Student: The target is putative biofilm stress and motility protein A from Enterobacteriaceae, possibly just one domain of it: MKSTTLLALVFFSTLSLSVQAAQQIDQEQAAQRQSVGVVSVSNQSGSLDDVVRALDSKATKAGASYFRIVSAGTPADSSHWRGSAEIYR

The starting binder is this nanobody: QVQLQESGGGLVQAGGSLRLSCAASGSISSVDDATWYRQAPGKQREWVATMSRSGYKVYASSVEGRFTLSRDNAKNTVYLQMNSLKPEDTAVYYCNLQLGSKRYWGQGTQVTVSS

Where do they meet?

Tutor: The site combines the target's helical Leu48, Asp49 and Val52 with a strand around Ala72 and nearby loops. The binder reaches it through CDR1, CDR2 and framework residues. Numbering runs sequentially along each chain, with no antibody scheme. All structures and effects on binding here are computed estimates that no experiment has checked.

Student: What does p.Asp33Tyr do in the binder's CDR1?

Tutor: It gives a large predicted loss. Asp33 rests against target Ser47 and Leu48 and hydrogen-bonds to the Leu48 backbone. With tyrosine, the binder cannot be placed reliably, perhaps because the ring cannot reproduce that short polar link.

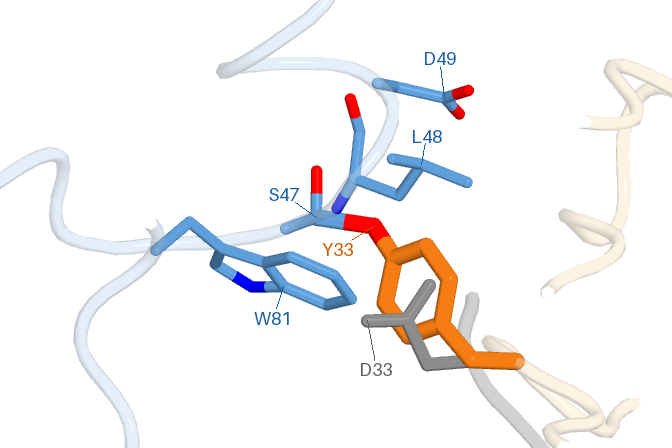
The p.Asp33Tyr change, with the old side chain gray, the new one orange, and target Ser47, Leu48, Asp49 and Trp81 blue. Throughout, dashed lines are the polar contacts of just the one model drawn; only those that persist from model to model count as bonds in the text.

Student: And p.Arg53Lys, in CDR2?

Tutor: This mutant underperforms the starting design in silico. Binder Arg53 only grazes target Asp49, yet lysine leaves the binding arrangement uncertain despite keeping the charge. The contacts do not explain why.

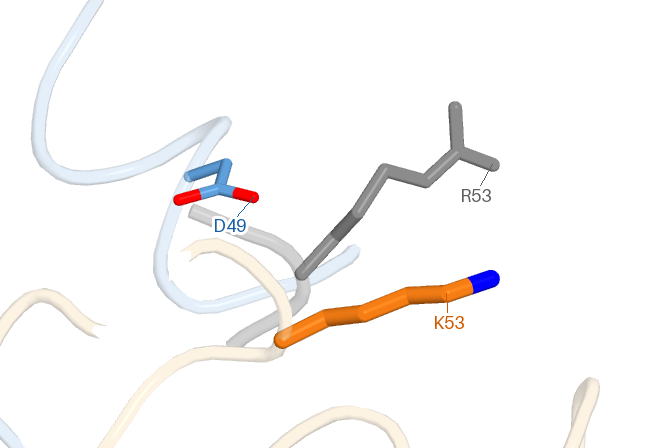
The p.Arg53Lys change beside target Asp49.

Student: What about p.Tyr56Phe + p.Ser101Gly + p.Arg103Lys, across CDR2 and CDR3?

Tutor: That is a predicted gain, and all three carry forward in the best design so far. Phe56 keeps tyrosine's contacts with target Gln24, Leu48 and Val52 and adds Ile69, so dropping the hydroxyl may suit this mostly hydrophobic patch. Lys103 hydrogen-bonds to the backbone of target Ser78, in a loop that arginine only brushes. Position 101 has no persistent contact either way. No single change can take the credit.

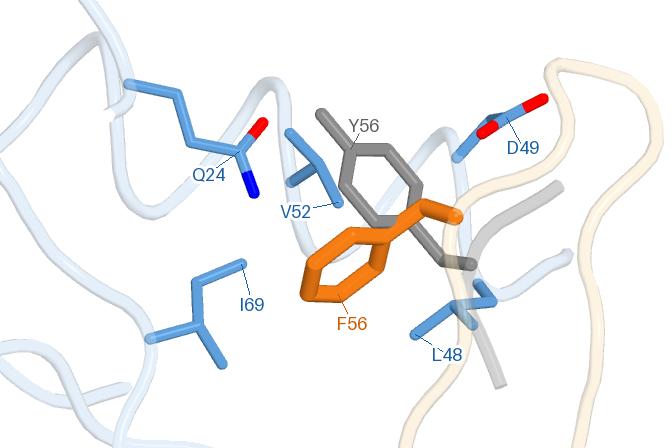
The p.Tyr56Phe change among target Gln24, Leu48, Val52 and Ile69.

Student: How does p.Asp33Leu fare on that background?

Tutor: It is expected to reduce affinity sharply. Aspartate's contacts with target Ser47 and Leu48 give way to an unresolved complex. Leucine is nearer to aspartate in size than tyrosine is, so the two mutants suggest that the carboxylate's backbone hydrogen bond matters.

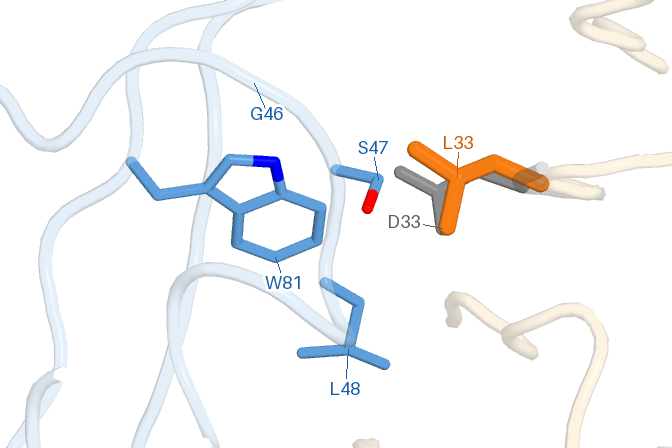
The p.Asp33Leu change laid onto the earlier pose, near target Gly46, Ser47, Leu48 and Trp81.

Student: What happens with p.Asp32Asn + p.Ser54Thr + p.Phe56Leu?

Tutor: It is inferior by the score to the best design so far. Leu56 keeps target Leu48 and Val52 but misses Gln24 and Ile69. Thr54 still hydrogen-bonds to target Asp49, though without the additional backbone bond that serine makes. Position 32 skims target Ser47 as before, and binder Arg45 loses target Ala76. The reduced CDR2 contacts are plausible causes.

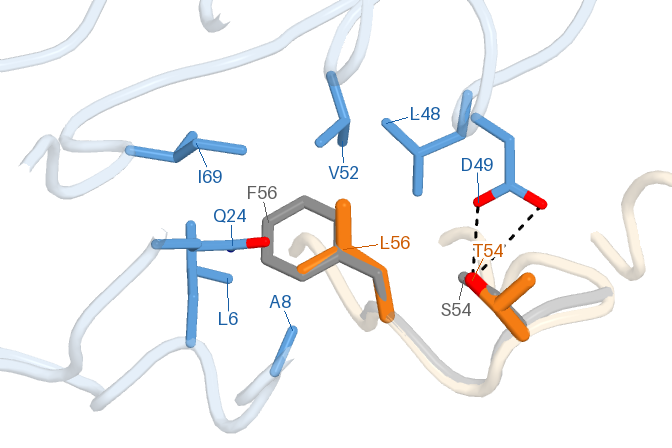
The p.Phe56Leu and p.Ser54Thr changes near target Gln24, Leu48, Asp49, Val52 and Ile69, with the old binder laid onto the new pose.

Student: And p.Thr50Ile + p.Ser52Arg + p.Lys103Ile?

Tutor: This is expected to be a much weaker binder, and it has no dependable placement. Beforehand, Thr50 touches target Leu48 and Trp81, Ser52 touches Leu48 and bonds to Asp49, and Lys103 bonds to Ser78. Crowding around Leu48 or lost hydrogen bonds could be responsible.

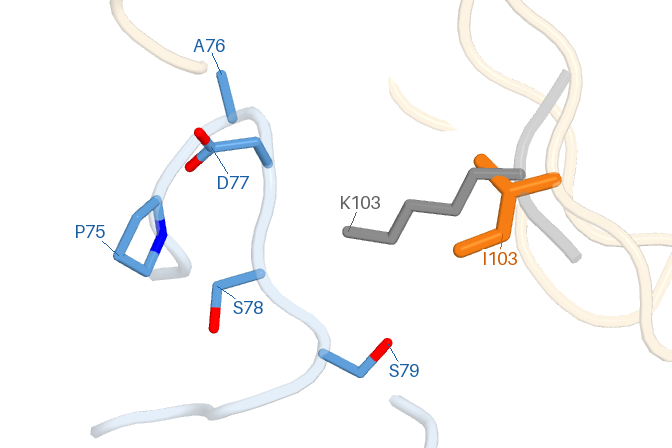
The p.Lys103Ile change laid onto the earlier pose, beside the target loop from Pro75 to Ser79.

Student: What comes of p.Asp32Leu + p.Ser54Tyr + p.Lys103Arg?

Tutor: A large predicted loss, with no trustworthy pose. Asp32 hardly meets the target, and arginine, which displaces the lysine bonded to target Ser78, already occurs in the starting design. Suspicion therefore falls on putting a bulky ring where Ser54 bonds to target Asp49, although that change is not isolated.

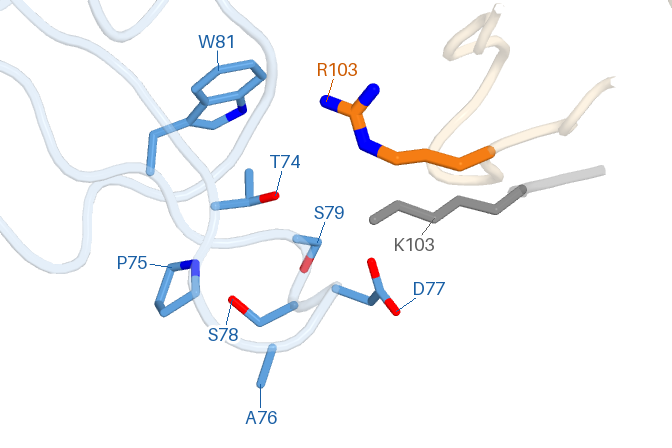
The p.Lys103Arg change with target Thr74 through Ser79 and Trp81.

Student: What does p.Gln98Phe do in CDR3?

Tutor: It is expected to enhance affinity and joins the best design so far. Glutamine scarcely reaches target Gly46 and Ser47, whereas phenylalanine lies against both. Glycine leaves its backbone exposed, which probably offers a good surface for a flat ring.

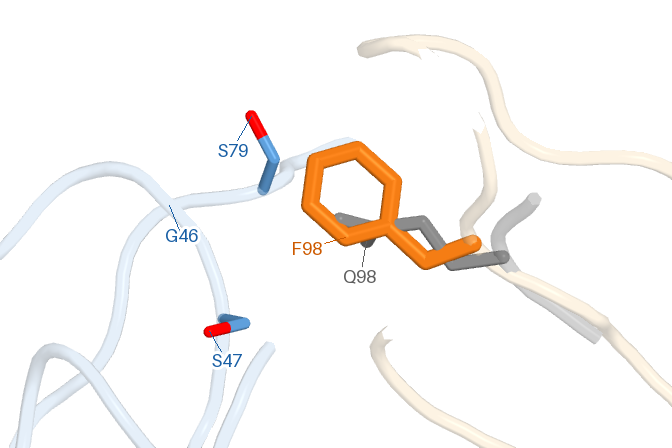
The p.Gln98Phe change near target Gly46, Ser47 and Ser79.

Student: How about p.Ser52Tyr + p.Lys103Leu?

Tutor: It underperforms badly in silico, and its position on the target is uncertain. It removes the side chains that hydrogen-bond to target Asp49 and Ser78. Tyrosine, like arginine, may be too large for Ser52's place beside target Leu48, but both of those mutants also alter Lys103.

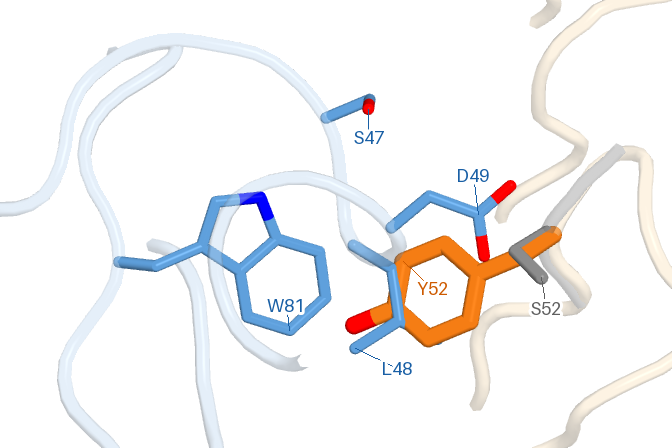
The p.Ser52Tyr change laid onto the earlier pose, with target Ser47, Leu48, Asp49 and Trp81.

Student: And p.Phe98Lys?

Tutor: By the score, it is far inferior. Lysine forms a hydrogen bond to the backbone of target Gly46 but gives up the ring's packing against Gly46 and Ser47, and binder Tyr37 loses target Pro75. Together with the glutamine comparison, this suggests that a broad nonpolar face serves better here than a flexible polar chain.

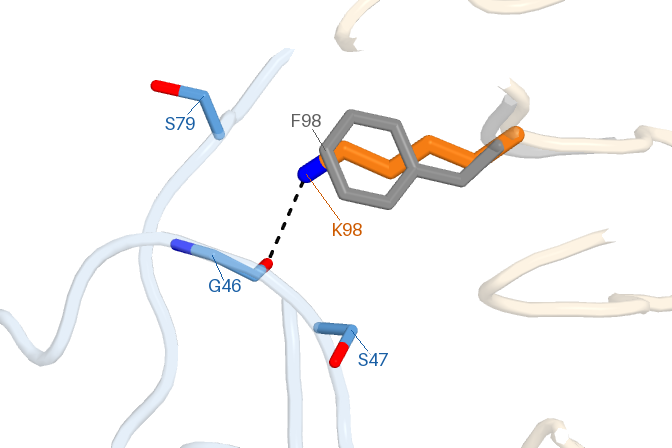
The p.Phe98Lys change near target Gly46, Ser47 and Ser79.

Student: What is the result of p.Ser52Arg + p.Phe56Pro?

Tutor: The pair is expected to reduce affinity greatly, and no clear binding mode emerges. Ser52's bond to target Asp49 goes, as does the ring covering target Leu48, Val52 and Ile69. Arginine could in principle pair with Asp49 but may lack room, while proline may distort CDR2.

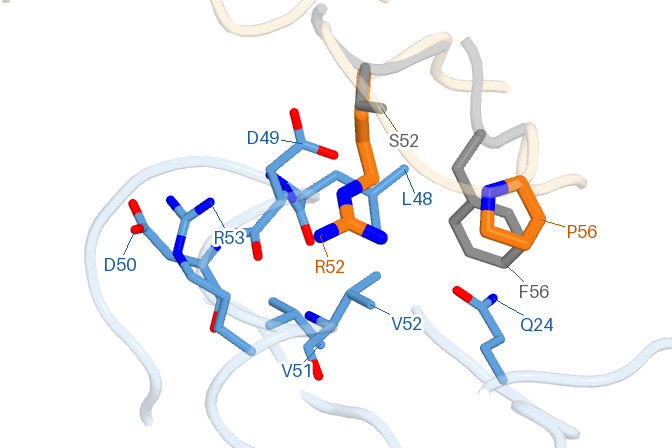
The p.Ser52Arg + p.Phe56Pro mutant laid onto the earlier pose, with target Gln24 and Leu48 through Arg53.

Student: What about p.Thr50Ser, in CDR2?

Tutor: It brings a large predicted loss. Serine trades threonine's packing against target Leu48 and Trp81 for a hydrogen bond to the Ala72 backbone. Binder Tyr37 loses target Pro75 and Ala76, binder Trp47 exchanges Thr74 for Ser71 and a bond to Ala72, and binder Asp33 picks up Trp81. One methyl group apparently helps to seat the wider interface.

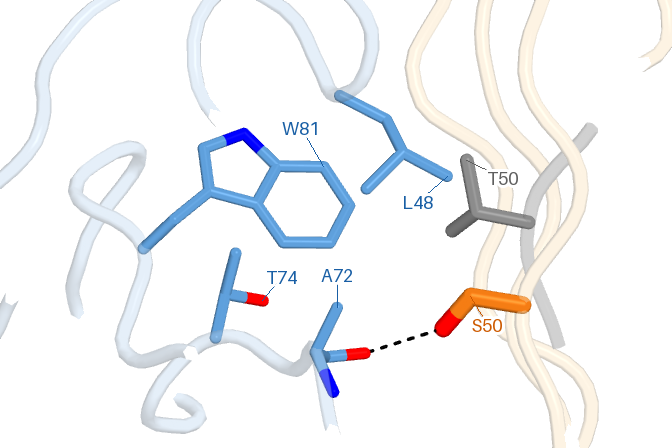
The p.Thr50Ser change among target Leu48, Ala72, Thr74 and Trp81.

Student: How does p.Phe56Lys + p.Gly101Ser compare?

Tutor: It is expected to be a far weaker binder. Lys56 retains target Val52 but not Leu48 or Ile69, and position 101 still makes no lasting contact. The binder shifts, gaining target Val70, Ser71 and Trp81 contacts while its Tyr37 and Arg45 lose their hold around Pro75 and Ala76. A charge on the hydrophobic patch is the likelier cause.

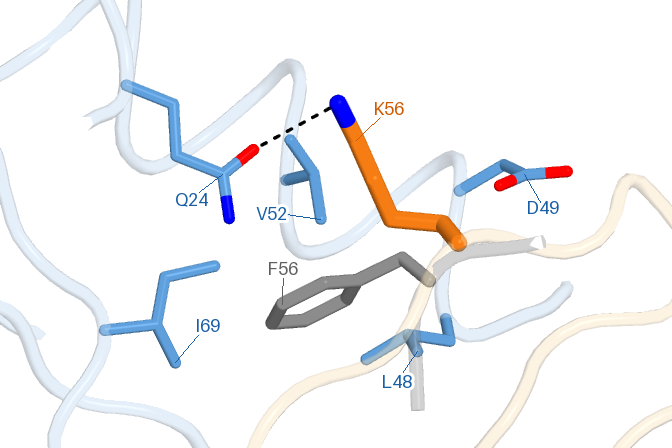
The p.Phe56Lys change with target Gln24, Leu48, Val52 and Ile69.

Student: And p.Ser54Asp?

Tutor: That mutant underperforms by a wide margin in silico. Its backbone still bonds to target Asp49, but serine's side-chain hydrogen bond is replaced by close contact between two negative groups. Repulsion is the probable explanation.

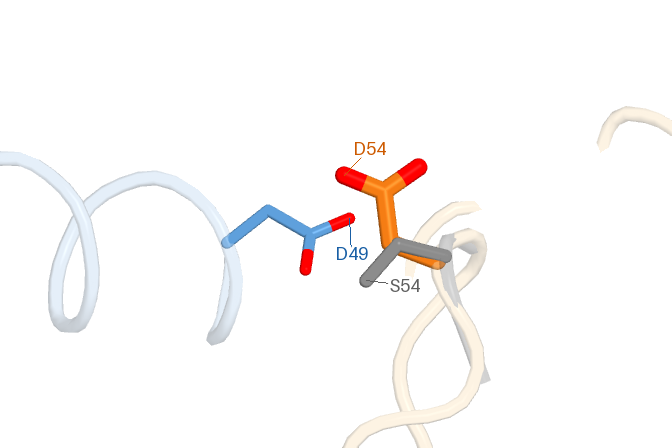
The p.Ser54Asp change beside target Asp49.

Student: What happens with p.Asp33Tyr + p.Phe56Ala + p.Val58Ile?

Tutor: The predicted loss is large, and the complex is poorly defined. The mutant repeats an unfavorable replacement of Asp33, which bonds to target Leu48, and strips the ring from the hydrophobic patch. Those changes obscure any effect of replacing Val58, which touches target Leu48, Ala72 and Trp81.

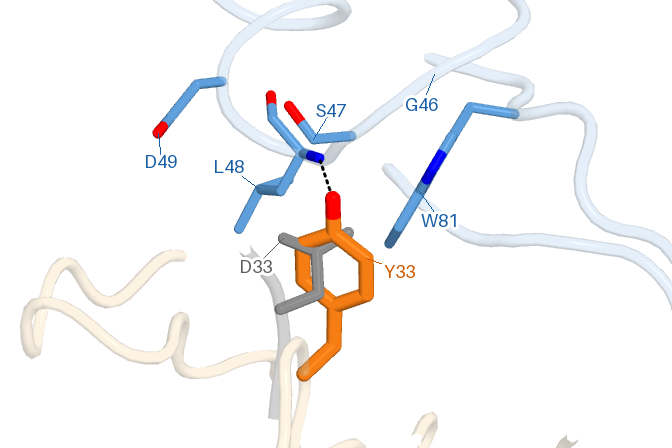
The p.Asp33Tyr change with target Gly46 through Asp49 and Trp81.

Student: What about p.Asp32Ser + p.Lys103Arg?

Tutor: It is markedly inferior by the score. Ser32 stays peripheral, brushing target Asp49 as well as Ser47. Arg103 touches target Ser78, but its hydrogen bond goes to the Gly46 backbone instead. Binder Ser52 and the Ser54 backbone lose their bonds to Asp49, and Tyr37 loses target Pro75, so the cost may arise away from the changed positions.

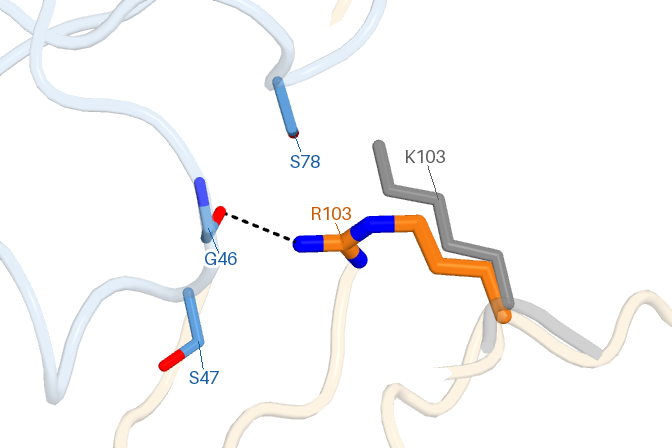
The p.Lys103Arg change near target Gly46, Ser47 and Ser78, with the old binder laid onto the new pose.

Student: And p.Ala34Val + p.Val58Ile, in CDR1 and CDR2?

Tutor: This mutant outperforms the best design so far in silico, and both changes are kept. Ile58 retains target Leu48 and Ala72 and exchanges Trp81 for Ser71, while binder Lys103 gains a bond to the backbone of target Pro75. Position 34 has no stable target contact before or after. Isoleucine may fit the strand better, or valine may help indirectly.

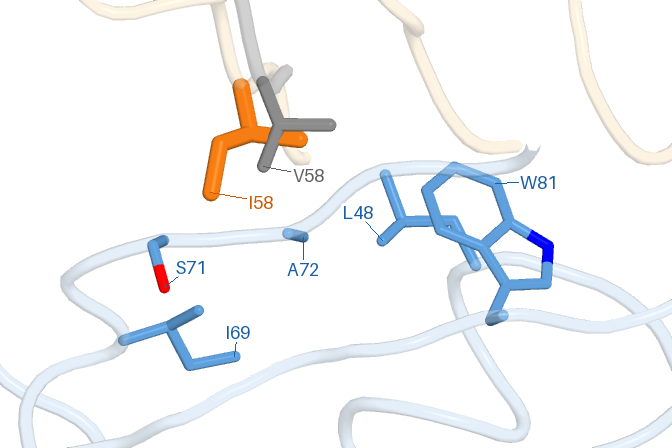
The p.Val58Ile change among target Leu48, Ile69, Ser71, Ala72 and Trp81.

Student: Which design is best overall?

Tutor: The one carrying p.Ala34Val + p.Tyr56Phe + p.Val58Ile + p.Gln98Phe + p.Ser101Gly + p.Arg103Lys. Its interface is modelled with confidence, and it is expected to be a much stronger binder than the starting nanobody.

Its sequence is: QVQLQESGGGLVQAGGSLRLSCAASGSISSVDDVTWYRQAPGKQREWVATMSRSGFKIYASSVEGRFTLSRDNAKNTVYLQMNSLKPEDTAVYYCNLFLGGKKYWGQGTQVTVSS

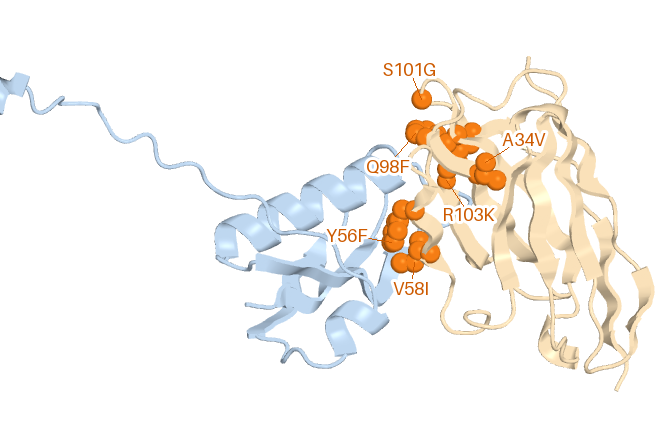
The whole final complex, with the target pale blue, the binder pale orange and side chains that differ from the start as orange spheres.

Student: So what does this target want from a binder?

Tutor: The predictions favor close packing around target Leu48, bordered by small polar side chains. On the binder, that means Asp33 for the Leu48 backbone, Ser52 and Ser54 for Asp49, and Thr50, with its methyl group, against Leu48 and Trp81. Phenylalanine is favored at 98, over target Gly46 and Ser47.

They also favor hydrophobic Phe56 and Ile58 between the target's helix and strand, and Lys103 bonding to the backbone of target Pro75 and Ser78, though these gains come only in combinations. Framework Tyr37, Arg45, Trp47 and Trp105 complete the interface along target Ala72 to Ala76.

The predictions argue against tyrosine or leucine at binder position 33, serine at 50, a negative charge at 54, and lysine at 53 or 98. Less directly, they discourage bulky residues at 52 or 54 and removal of the ring at 56. At both 50 and 98, a new hydrogen bond does not appear to make up for lost packing.